The target is a glyoxalase-like domain-containing protein from Micrococcales, and the sequence shown may be only one domain of it. The binder is a nanobody of 124 residues.

Target sequence: MAYSFQVVIDSRDPHAQADWWAETLGWTVEPSDEDFIRRMIAEGYATEAETTTHHGVLVWASAQAICPPDQVGDRGRQRFLFQAVPEDKTVKNRVH

Starting nanobody: QVKLEESGGGLVQAGGSLRLSCAASERTDRFDNLAWFRQAPGAEREFVAVIIQSLLKKYYADSVKGRFTISRDNAKVTVYLQMNNLKREDTAVYFCAVTRKEYTGLRPEDFDYWGQGTQVTVSS

Residues are numbered sequentially along each chain as shown, not by an antibody scheme. Every structure and outcome here is computed; nothing has been measured, so whether any of these designs really binds is unknown.

The site on the target mixes greasy and charged surface. Its helices offer Phe36, Arg39, Met40 and Glu50. Its strands offer Val8, Trp60, Ala63, Arg79, Leu81 and Gln83, and its loops add Met1, Asp33, Gly44, Tyr45, Ala46 and Arg75, among others.

In the starting model, the binder's CDR2 lies across much of this surface. Leu55 meets Trp60, Leu56 meets Val8 and Leu81, Lys57 forms a salt bridge with Glu50, and Tyr59 covers Met40 and Tyr45. The backbone of Ser54 hydrogen-bonds to Arg79. In CDR3, Glu102 pairs with Arg77, Tyr103 touches Asp33 and Phe36 and hydrogen-bonds to Arg79, the backbone of Thr104 bonds to Arg39, and Leu106 sits on Met40 and Tyr45. Framework residue Phe47 also rests on Tyr45.

Each variant below is compared with the working design, which is replaced only when a variant ranks better.

## Tyr103Leu + Leu106Trp

What happens when two CDR3 residues change together, Tyr103 to leucine and Leu106 to tryptophan?

The variant ranks far worse, and the working design stays. Tyr103 had held Asp33, Phe36 and Arg79; Leu103 only grazes Phe36. Trp106 keeps its neighbors Met40 and Tyr45, while the binder's Leu55 loses Trp60. Leucine cannot replace the tyrosine's hydrogen bond, which may contribute, but the pair cannot be separated here.

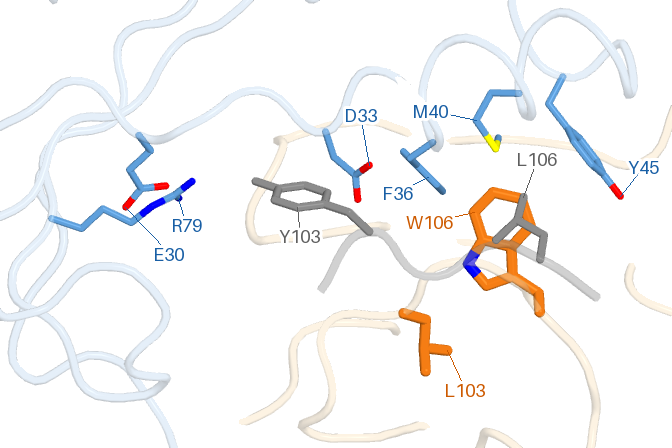
Close-up of Tyr103Leu + Leu106Trp, with the old side chains gray, the new ones orange, and target residues including Phe36, Met40, Tyr45 and Arg79 blue. In every panel, a dashed line is a polar contact in that particular model; the text goes by what most predictions agree on, which may be fewer bonds.

## Ser54Asp

Ser54, in CDR2, lies close to the target's Arg79. Does an acidic side chain help there?

No: predicted affinity falls, and the mutation is not kept. The backbone bond from residue 54 to Arg79 survives, but the model shows no salt bridge from the new acid. Meanwhile Tyr103 loses its own hydrogen bond to Arg79. That loss may explain part of the result; the contacts offer little else.

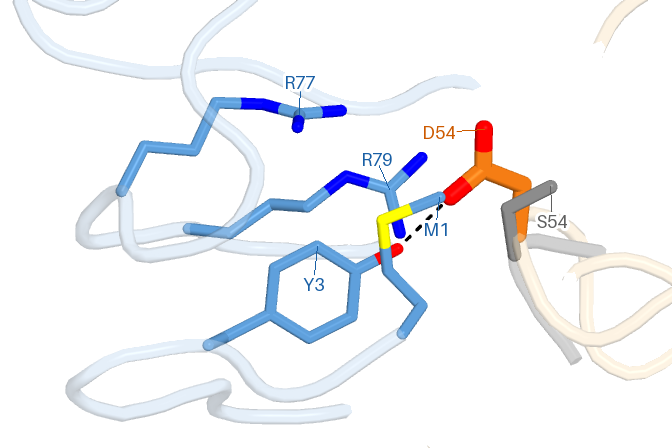
Close-up of Ser54Asp, with target residues Met1, Tyr3, Arg77 and Arg79.

## Arg30Tyr + Glu102Thr

Suppose Arg30 in CDR1 becomes tyrosine and Glu102 in CDR3 becomes threonine. Does the interface hold?

It is computed to be far less favorable, so the working design is unchanged. Tyr30 now rests on Ala2, but Thr102, being uncharged, cannot keep the salt bridge with Arg77. The whole pose also shifts: Ser54 loses its backbone bond to Arg79, and Leu56 trades Val8 and Leu81 for Gln83. With so much moving, neither mutation can be blamed alone.

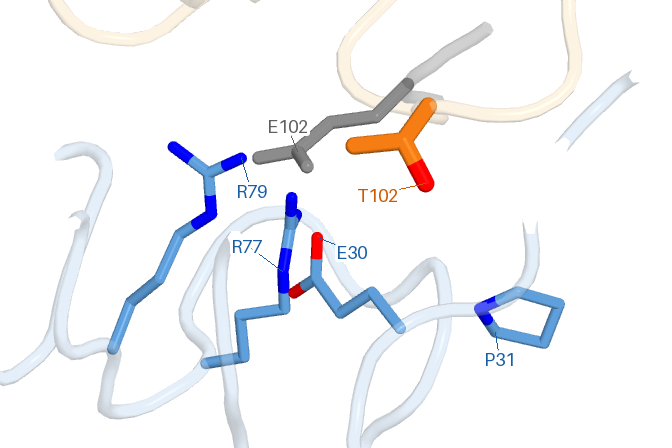
Close-up of Glu102Thr, the old binder laid onto the new pose, with target residues Glu30, Pro31, Arg77 and Arg79.

## Lys57Met + Tyr59Phe

Two CDR2 residues become less polar: Lys57 turns to methionine and Tyr59 to phenylalanine. Is a lost charge affordable?

It appears so. The modelled interface improves, and this pair becomes the working design. Lys57 gives up its salt bridge with Glu50, and Met57 settles against Trp60 and Ala63 instead. Phe59 keeps Met40 and Tyr45 and adds Ala46 and Trp60. Tyr103 loses Phe36 and its bond to Arg79, yet the balance is positive, plausibly because apolar side chains suit this greasy patch. The two mutations share the credit.

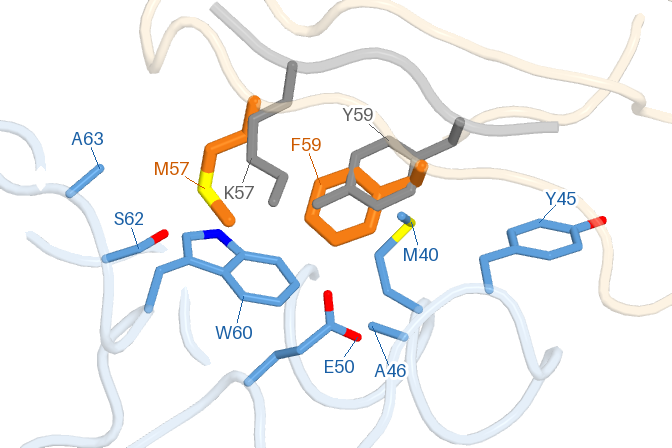
Close-up of Lys57Met + Tyr59Phe, with target residues including Met40, Tyr45, Glu50, Trp60 and Ala63.

## Ser54Tyr + Leu55Pro

Next, Ser54 becomes tyrosine and its CDR2 neighbor Leu55 becomes proline. Can the loop absorb both?

The variant scores far below the working design and is dropped. Tyr54 gains Leu81 but loses the backbone bond to Arg79. Pro55 keeps Ala63 and swaps Trp60 for Leu81 and Gln83, while Leu56 leaves Val8 and Leu81. Proline's rigidity may disturb this stretch, though bulky Tyr54 could be equally responsible.

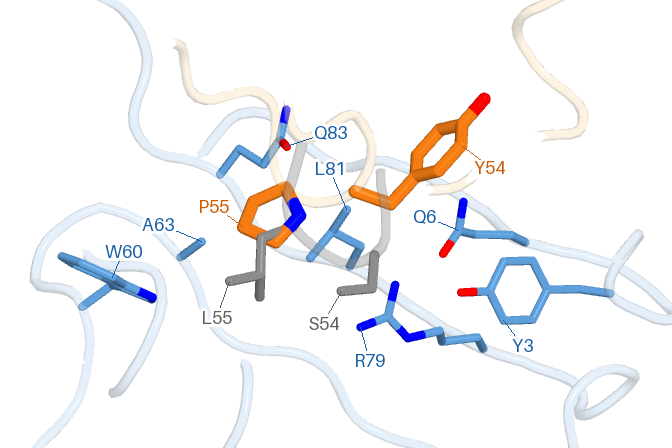
Close-up of Ser54Tyr + Leu55Pro, with target residues including Trp60, Ala63, Arg79, Leu81 and Gln83.

## Leu56Asn + Tyr103Asn

What if asparagine replaces both Leu56 in CDR2 and Tyr103 in CDR3?

Predicted affinity rises, and both mutations are carried forward. Leu56 had touched Val8, Leu81 and Gln83; Asn56 replaces that packing with a hydrogen bond to Gln83, a sensible match of two polar amides. Asn103 does less, merely skimming Asp33, where Tyr103 had sat more firmly. The gain therefore looks easier to trace to position 56, but the test does not isolate it.

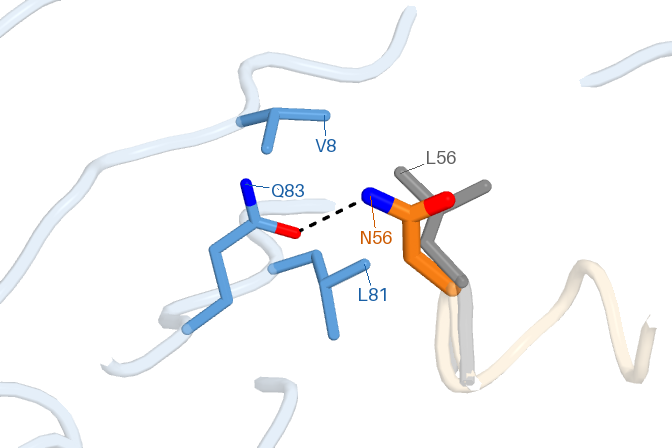
Close-up of Leu56Asn, with target residues Val8, Leu81 and Gln83.

## Asn103Leu

Asn103 now has little to hold. Does leucine do better at this CDR3 position?

It does: the variant ranks better and becomes the working design. Leu103 rests on Phe36, an apolar side chain meeting an aromatic one, which probably accounts for some of the gain. Elsewhere, Asn56 reaches Leu81 and the Thr104 backbone bonds to Arg39. The improvement comes despite losses, including the Glu102 salt bridge with Arg77 and Leu55's contact with Trp60. Since this is a single mutation, the result belongs to it.

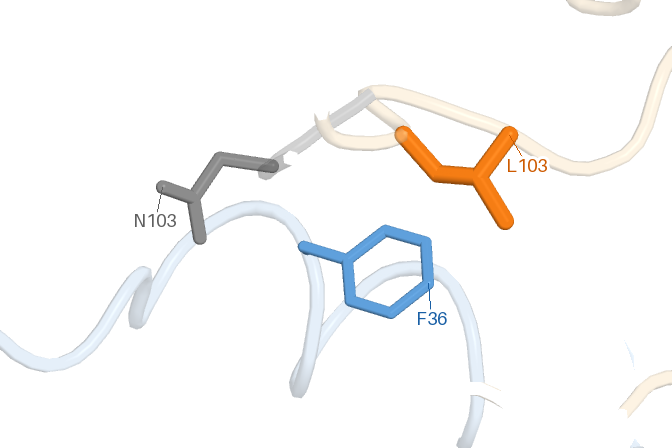
Close-up of Asn103Leu, the old binder laid onto the new pose, with target residue Phe36.

## Ser54Met + Thr104Gly

Ser54 in CDR2 and Thr104 in CDR3 both bond to target arginines through their backbones. What follows if they become methionine and glycine?

The modelled interface deteriorates sharply, and the working design stands. Met54 retains the backbone bond to Arg79, but Gly104 loses the one to Arg39 and only skims its old neighbors. Glycine's flexibility may make that bond harder to hold. Arg30 and Lys65 also lose contacts, so the cause is not confined to one place.

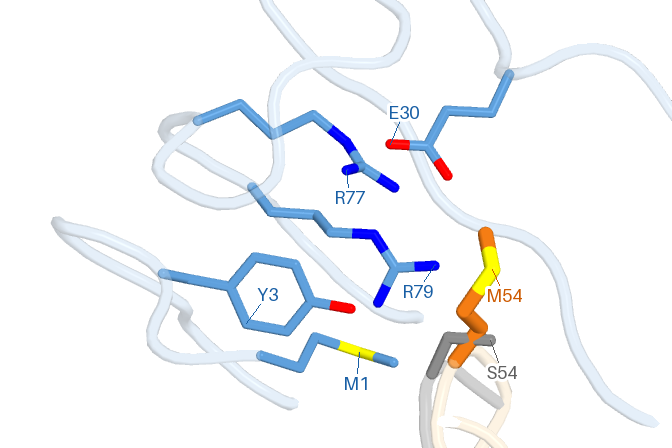
Close-up of Ser54Met, with target residues Met1, Tyr3, Glu30, Arg77 and Arg79.

## Phe31Val + Gly105Ala

Phe31 in CDR1 and Gly105 in CDR3 both sit at the margin of the interface. Do small changes to valine and alanine matter?

Hardly: the variant ranks level with the working design, which is retained. Phe31 had only grazed Met1, and Val31 grazes Met1 and Arg75. Ala105 is similarly light on Phe36 and Arg39. Side chains with so little contact probably have little to lose.

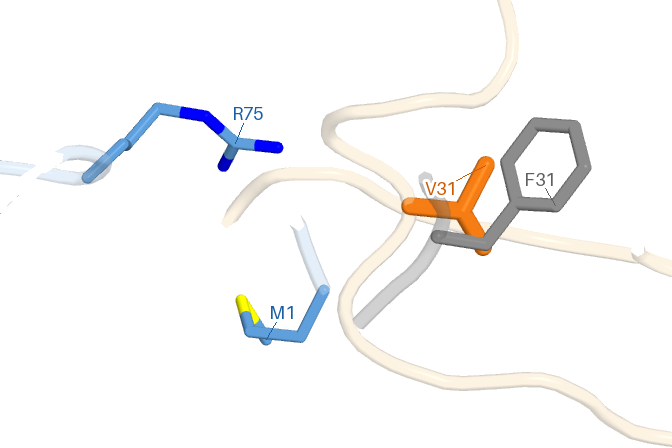
Close-up of Phe31Val, with target residues Met1 and Arg75.

## Phe59Leu + Leu106Asp

Phe59 in CDR2 becomes leucine, while Leu106 in CDR3 becomes aspartate, near the target's Arg39. Is a new charge pair enough?

It is not; the variant ranks worse and is set aside. Asp106 does form a salt bridge with Arg39, but it loses Tyr45. Leu59 drops Ala46 and gains Phe36. Leu103 leaves Phe36, and the Thr104 backbone bond to Arg39 disappears. An acid on a largely apolar patch may cost more than its salt bridge returns, though the smaller Leu59 may also contribute.

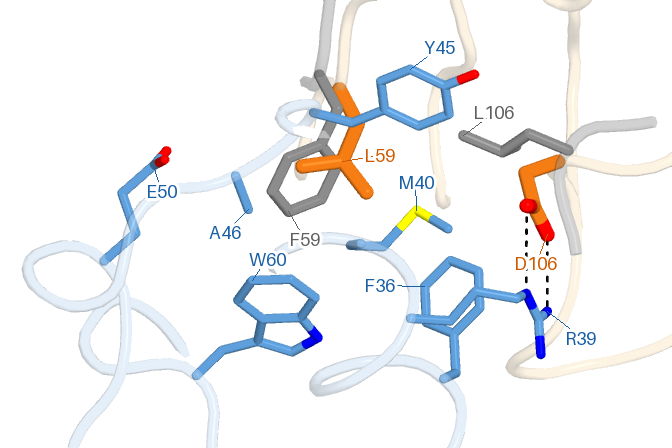
Close-up of Phe59Leu + Leu106Asp, with target residues including Phe36, Arg39, Met40, Tyr45 and Trp60.

## Arg30Gly + Phe59Tyr

Here Arg30 in CDR1 becomes glycine, and Phe59 in CDR2 returns to tyrosine. Which contacts survive?

The variant scores below the working design and goes no further. Tyr59 keeps Met40, Ala46 and Trp60 and even adds Tyr45. Gly30, however, loses the backbone bonds that Arg30 made to Met1 and Arg75. Asp29 and Phe31 find new arginine contacts, while Lys65 lets go of Gly44 and Tyr45. Glycine's flexibility may loosen CDR1, but the two mutations remain entangled.

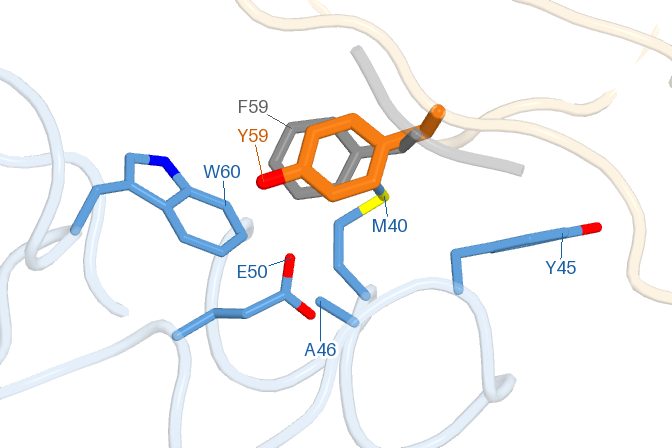
Close-up of Phe59Tyr, with target residues Met40, Tyr45, Ala46, Glu50 and Trp60.

## Phe59Glu + Arg100Thr

What if Phe59 becomes glutamate in CDR2 and Arg100 becomes threonine in CDR3?

This is computed to be far less favorable, and the working design remains. Glu59 keeps only Met40, loses Ala46 and Trp60, and faces the like charge of Glu50. That repulsion is a likely part of the problem. Thr100 also loses the backbone bond to Arg75, so the fall is not purely a matter of position 59.

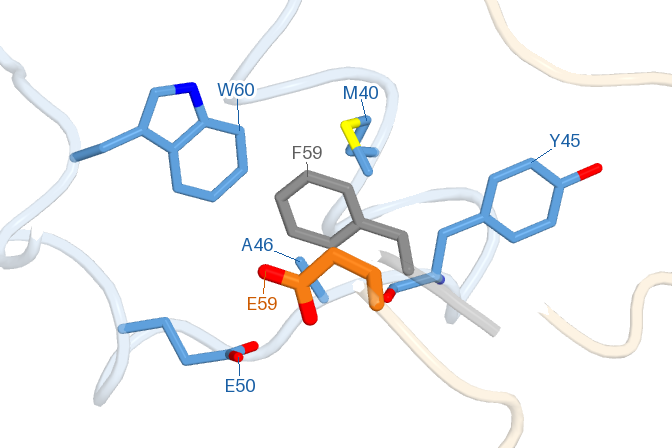
Close-up of Phe59Glu, with target residues Met40, Tyr45, Ala46, Glu50 and Trp60.

## Ile52Tyr + Gly105Pro

Ile52 in CDR2 becomes tyrosine and Gly105 in CDR3 becomes proline. Does the larger ring find a place?

Predicted affinity falls steeply, and neither mutation is kept. Ile52 had rested on Phe36; Tyr52 has no lasting partner on the target, and neither does Pro105. Leu103 leaves Phe36 as well. Tyrosine may be too bulky for the isoleucine's place, while proline may stiffen CDR3; the pair does not say which matters more.

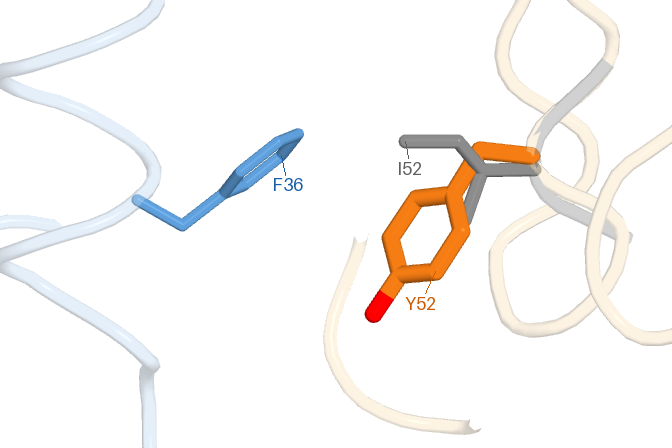
Close-up of Ile52Tyr, with target residue Phe36.

## Arg100Phe

Arg100 in CDR3 lies near Arg75 of the target. Does it matter if this positive side chain becomes an aromatic one?

Apparently not: the variant ranks about the same, and the working design is kept. The bond to Arg75 comes from the backbone of residue 100, and it persists with phenylalanine. This suggests that the side chain's charge counts for little here.

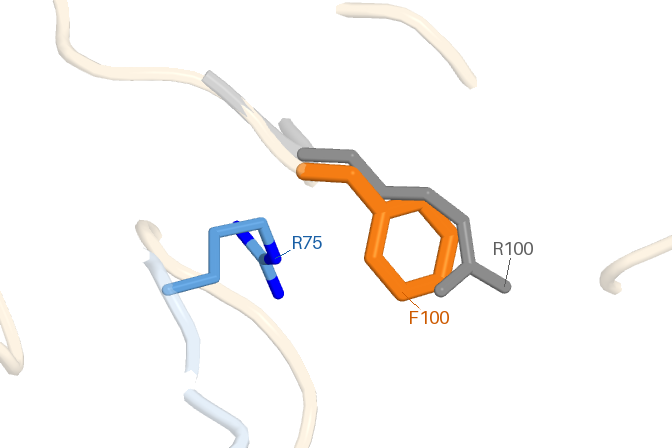
Close-up of Arg100Phe, with target residue Arg75.

## Leu106Lys

Leu106 in CDR3 rests on Met40 and Tyr45, with Glu43 nearby. Would lysine profit from that acid?

The modelled interface deteriorates badly, so leucine stays. Lys106 keeps both neighbors and gains a salt bridge with Glu43, and Glu102 pairs with Arg77 again. Against this, Arg30 and Asp32 lose their bonds to Arg75. Burying a charge against apolar surface may cost more than the new pair repays. On its contacts alone, the variant would look better than it ranks.

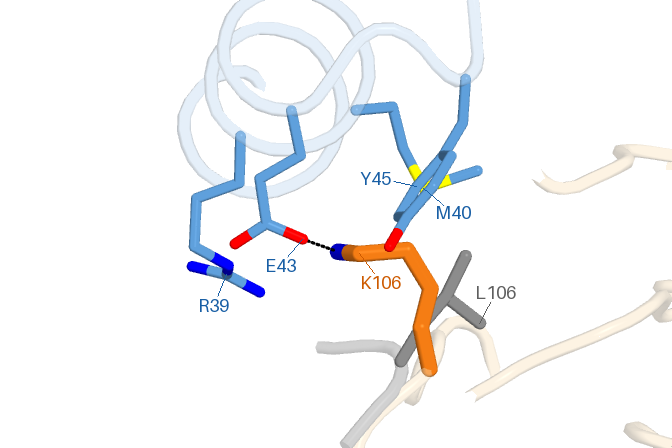
Close-up of Leu106Lys, with target residues Arg39, Met40, Glu43 and Tyr45.

## Asp29Ile

Asp29, in CDR1, bonds backbone to backbone with Met1. Can isoleucine stand in?

The variant ranks worse and is not adopted. Ile29 loses the Met1 bond and settles against nothing on the target, so its apolar side chain probably earns little. Asn56 also leaves Leu81, and Lys65 leaves Tyr45. These changes fit the direction of the result without fully explaining it.

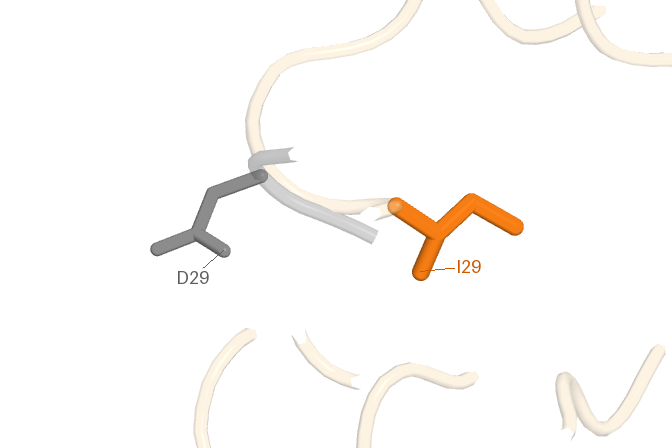
Close-up of Asp29Ile, the old binder laid onto the new pose, with no target residue close enough to be drawn.

## Gly105Val + Leu106Asn

Two adjacent CDR3 residues change: Gly105 to valine and Leu106 to asparagine. Does a neutral polar residue fare well at 106?

The pair ranks far worse, leaving the working design in place. Asn106 exchanges Met40 and Tyr45 for Phe36, and Leu103 loses Phe36. Val105 adds only light contact, and Arg107 comes near the like-charged Arg39. Asparagine is a poor substitute for leucine on greasy surface, although Val105 may share the blame.

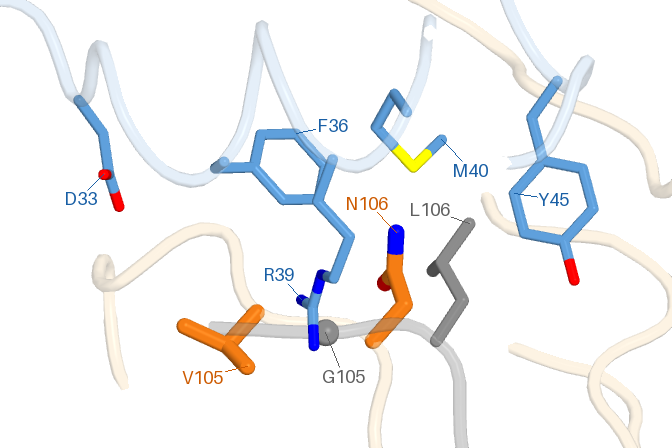
Close-up of Gly105Val + Leu106Asn, with target residues Asp33, Phe36, Arg39, Met40 and Tyr45.

## Leu55Ser

Leu55, in CDR2, covers Ala63. How much does its greasy side chain matter?

Enough that the variant scores below the working design, which keeps its leucine. Ser55 only skims Ala63, Leu81 and Gln83, Ile52 loses Phe36, and Lys65 loses Gly44 and Tyr45. The small, polar serine probably cannot fill leucine's apolar role.

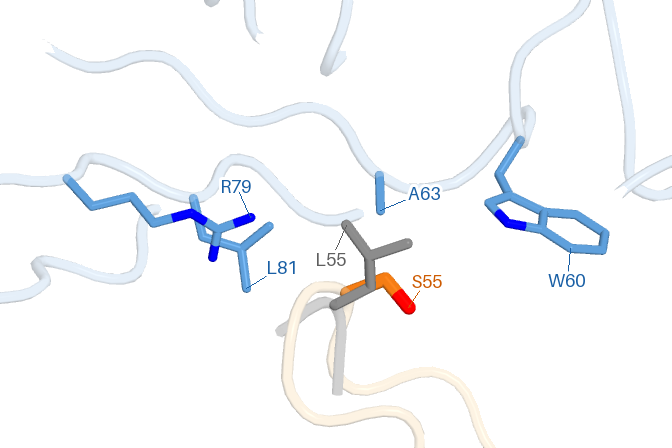
Close-up of Leu55Ser, with target residues Trp60, Ala63, Arg79 and Leu81.

## Phe31Met + Gly105Asp

Phe31 in CDR1 becomes methionine and Gly105 in CDR3 becomes aspartate. Do new contacts lift the ranking?

They do not; the result is a draw, and the working design holds. Met31 reaches Arg75 and Arg79, and Asp29 forms a salt bridge with Arg75. In exchange, Asp29 loses its bond to Met1 and Arg30 its backbone bond to Arg75. Asp105 touches the target only lightly. Gains and losses may simply offset one another.

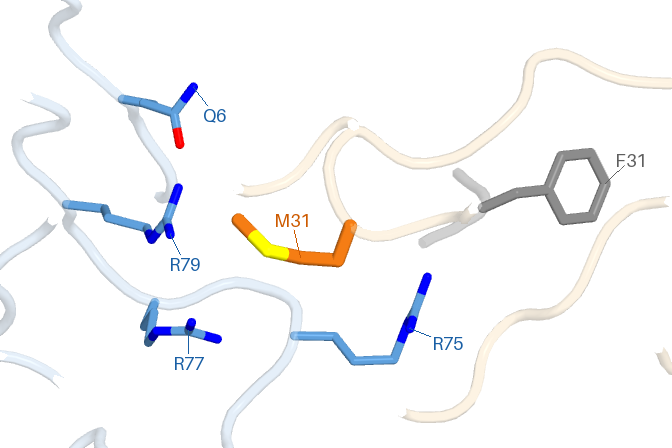
Close-up of Phe31Met, the old binder laid onto the new pose, with target residues Gln6, Arg75, Arg77 and Arg79.

## The final design

The best design is the one reached with Asn103Leu. Relative to the start it carries Leu56Asn, Lys57Met, Tyr59Phe and Tyr103Leu, and it ranks far better, with a confidently predicted interface.

Final nanobody: QVKLEESGGGLVQAGGSLRLSCAASERTDRFDNLAWFRQAPGAEREFVAVIIQSLNMKFYADSVKGRFTISRDNAKVTVYLQMNNLKREDTAVYFCAVTRKELTGLRPEDFDYWGQGTQVTVSS

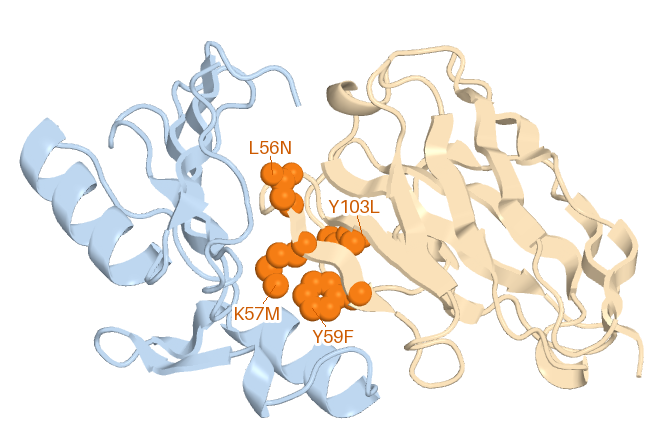
The whole final complex, target pale blue and binder pale orange, with the side chains that differ from the start as orange spheres.

## What this target wants

The predictions favor an apolar core. Leu106 against Met40 and Tyr45 is the firmest case: lysine alone fails there despite a salt bridge, and tryptophan, aspartate and asparagine all appear in losing pairs. Leu55 beats serine in a direct test, and Leu103 beats asparagine, though leucine at 103 also appeared in the losing pair with Trp106, so its value may depend on its surroundings. Ile52, Met57 and Phe59 fit the same picture near Phe36, Trp60 and Ala63, but were tested only in pairs. At 59, an acid facing Glu50 looks especially unwise.

Polar groups seem to help where they have a suitable partner, as Asn56 does with Gln83, again with the doubt of a paired test. Ser54 is best left alone: aspartate loses by itself, and tyrosine and methionine lose in pairs, even where the backbone bond to Arg79 survives. Thr104 and Arg30 also merit caution, since their replacements appear only in losing pairs, and Asp29 outranks isoleucine.

The edges are more forgiving. Phe31 accepts valine or methionine, Arg100 accepts phenylalanine, and Gly105 accepts alanine or aspartate, while its proline and valine versions occur only in losing pairs. Above all, a new salt bridge is not a reliable sign of progress here: the one between Glu102 and Arg77 vanishes in the best design and returns in several worse ones. The predictions favor matching the greasy surface first and adding charge sparingly.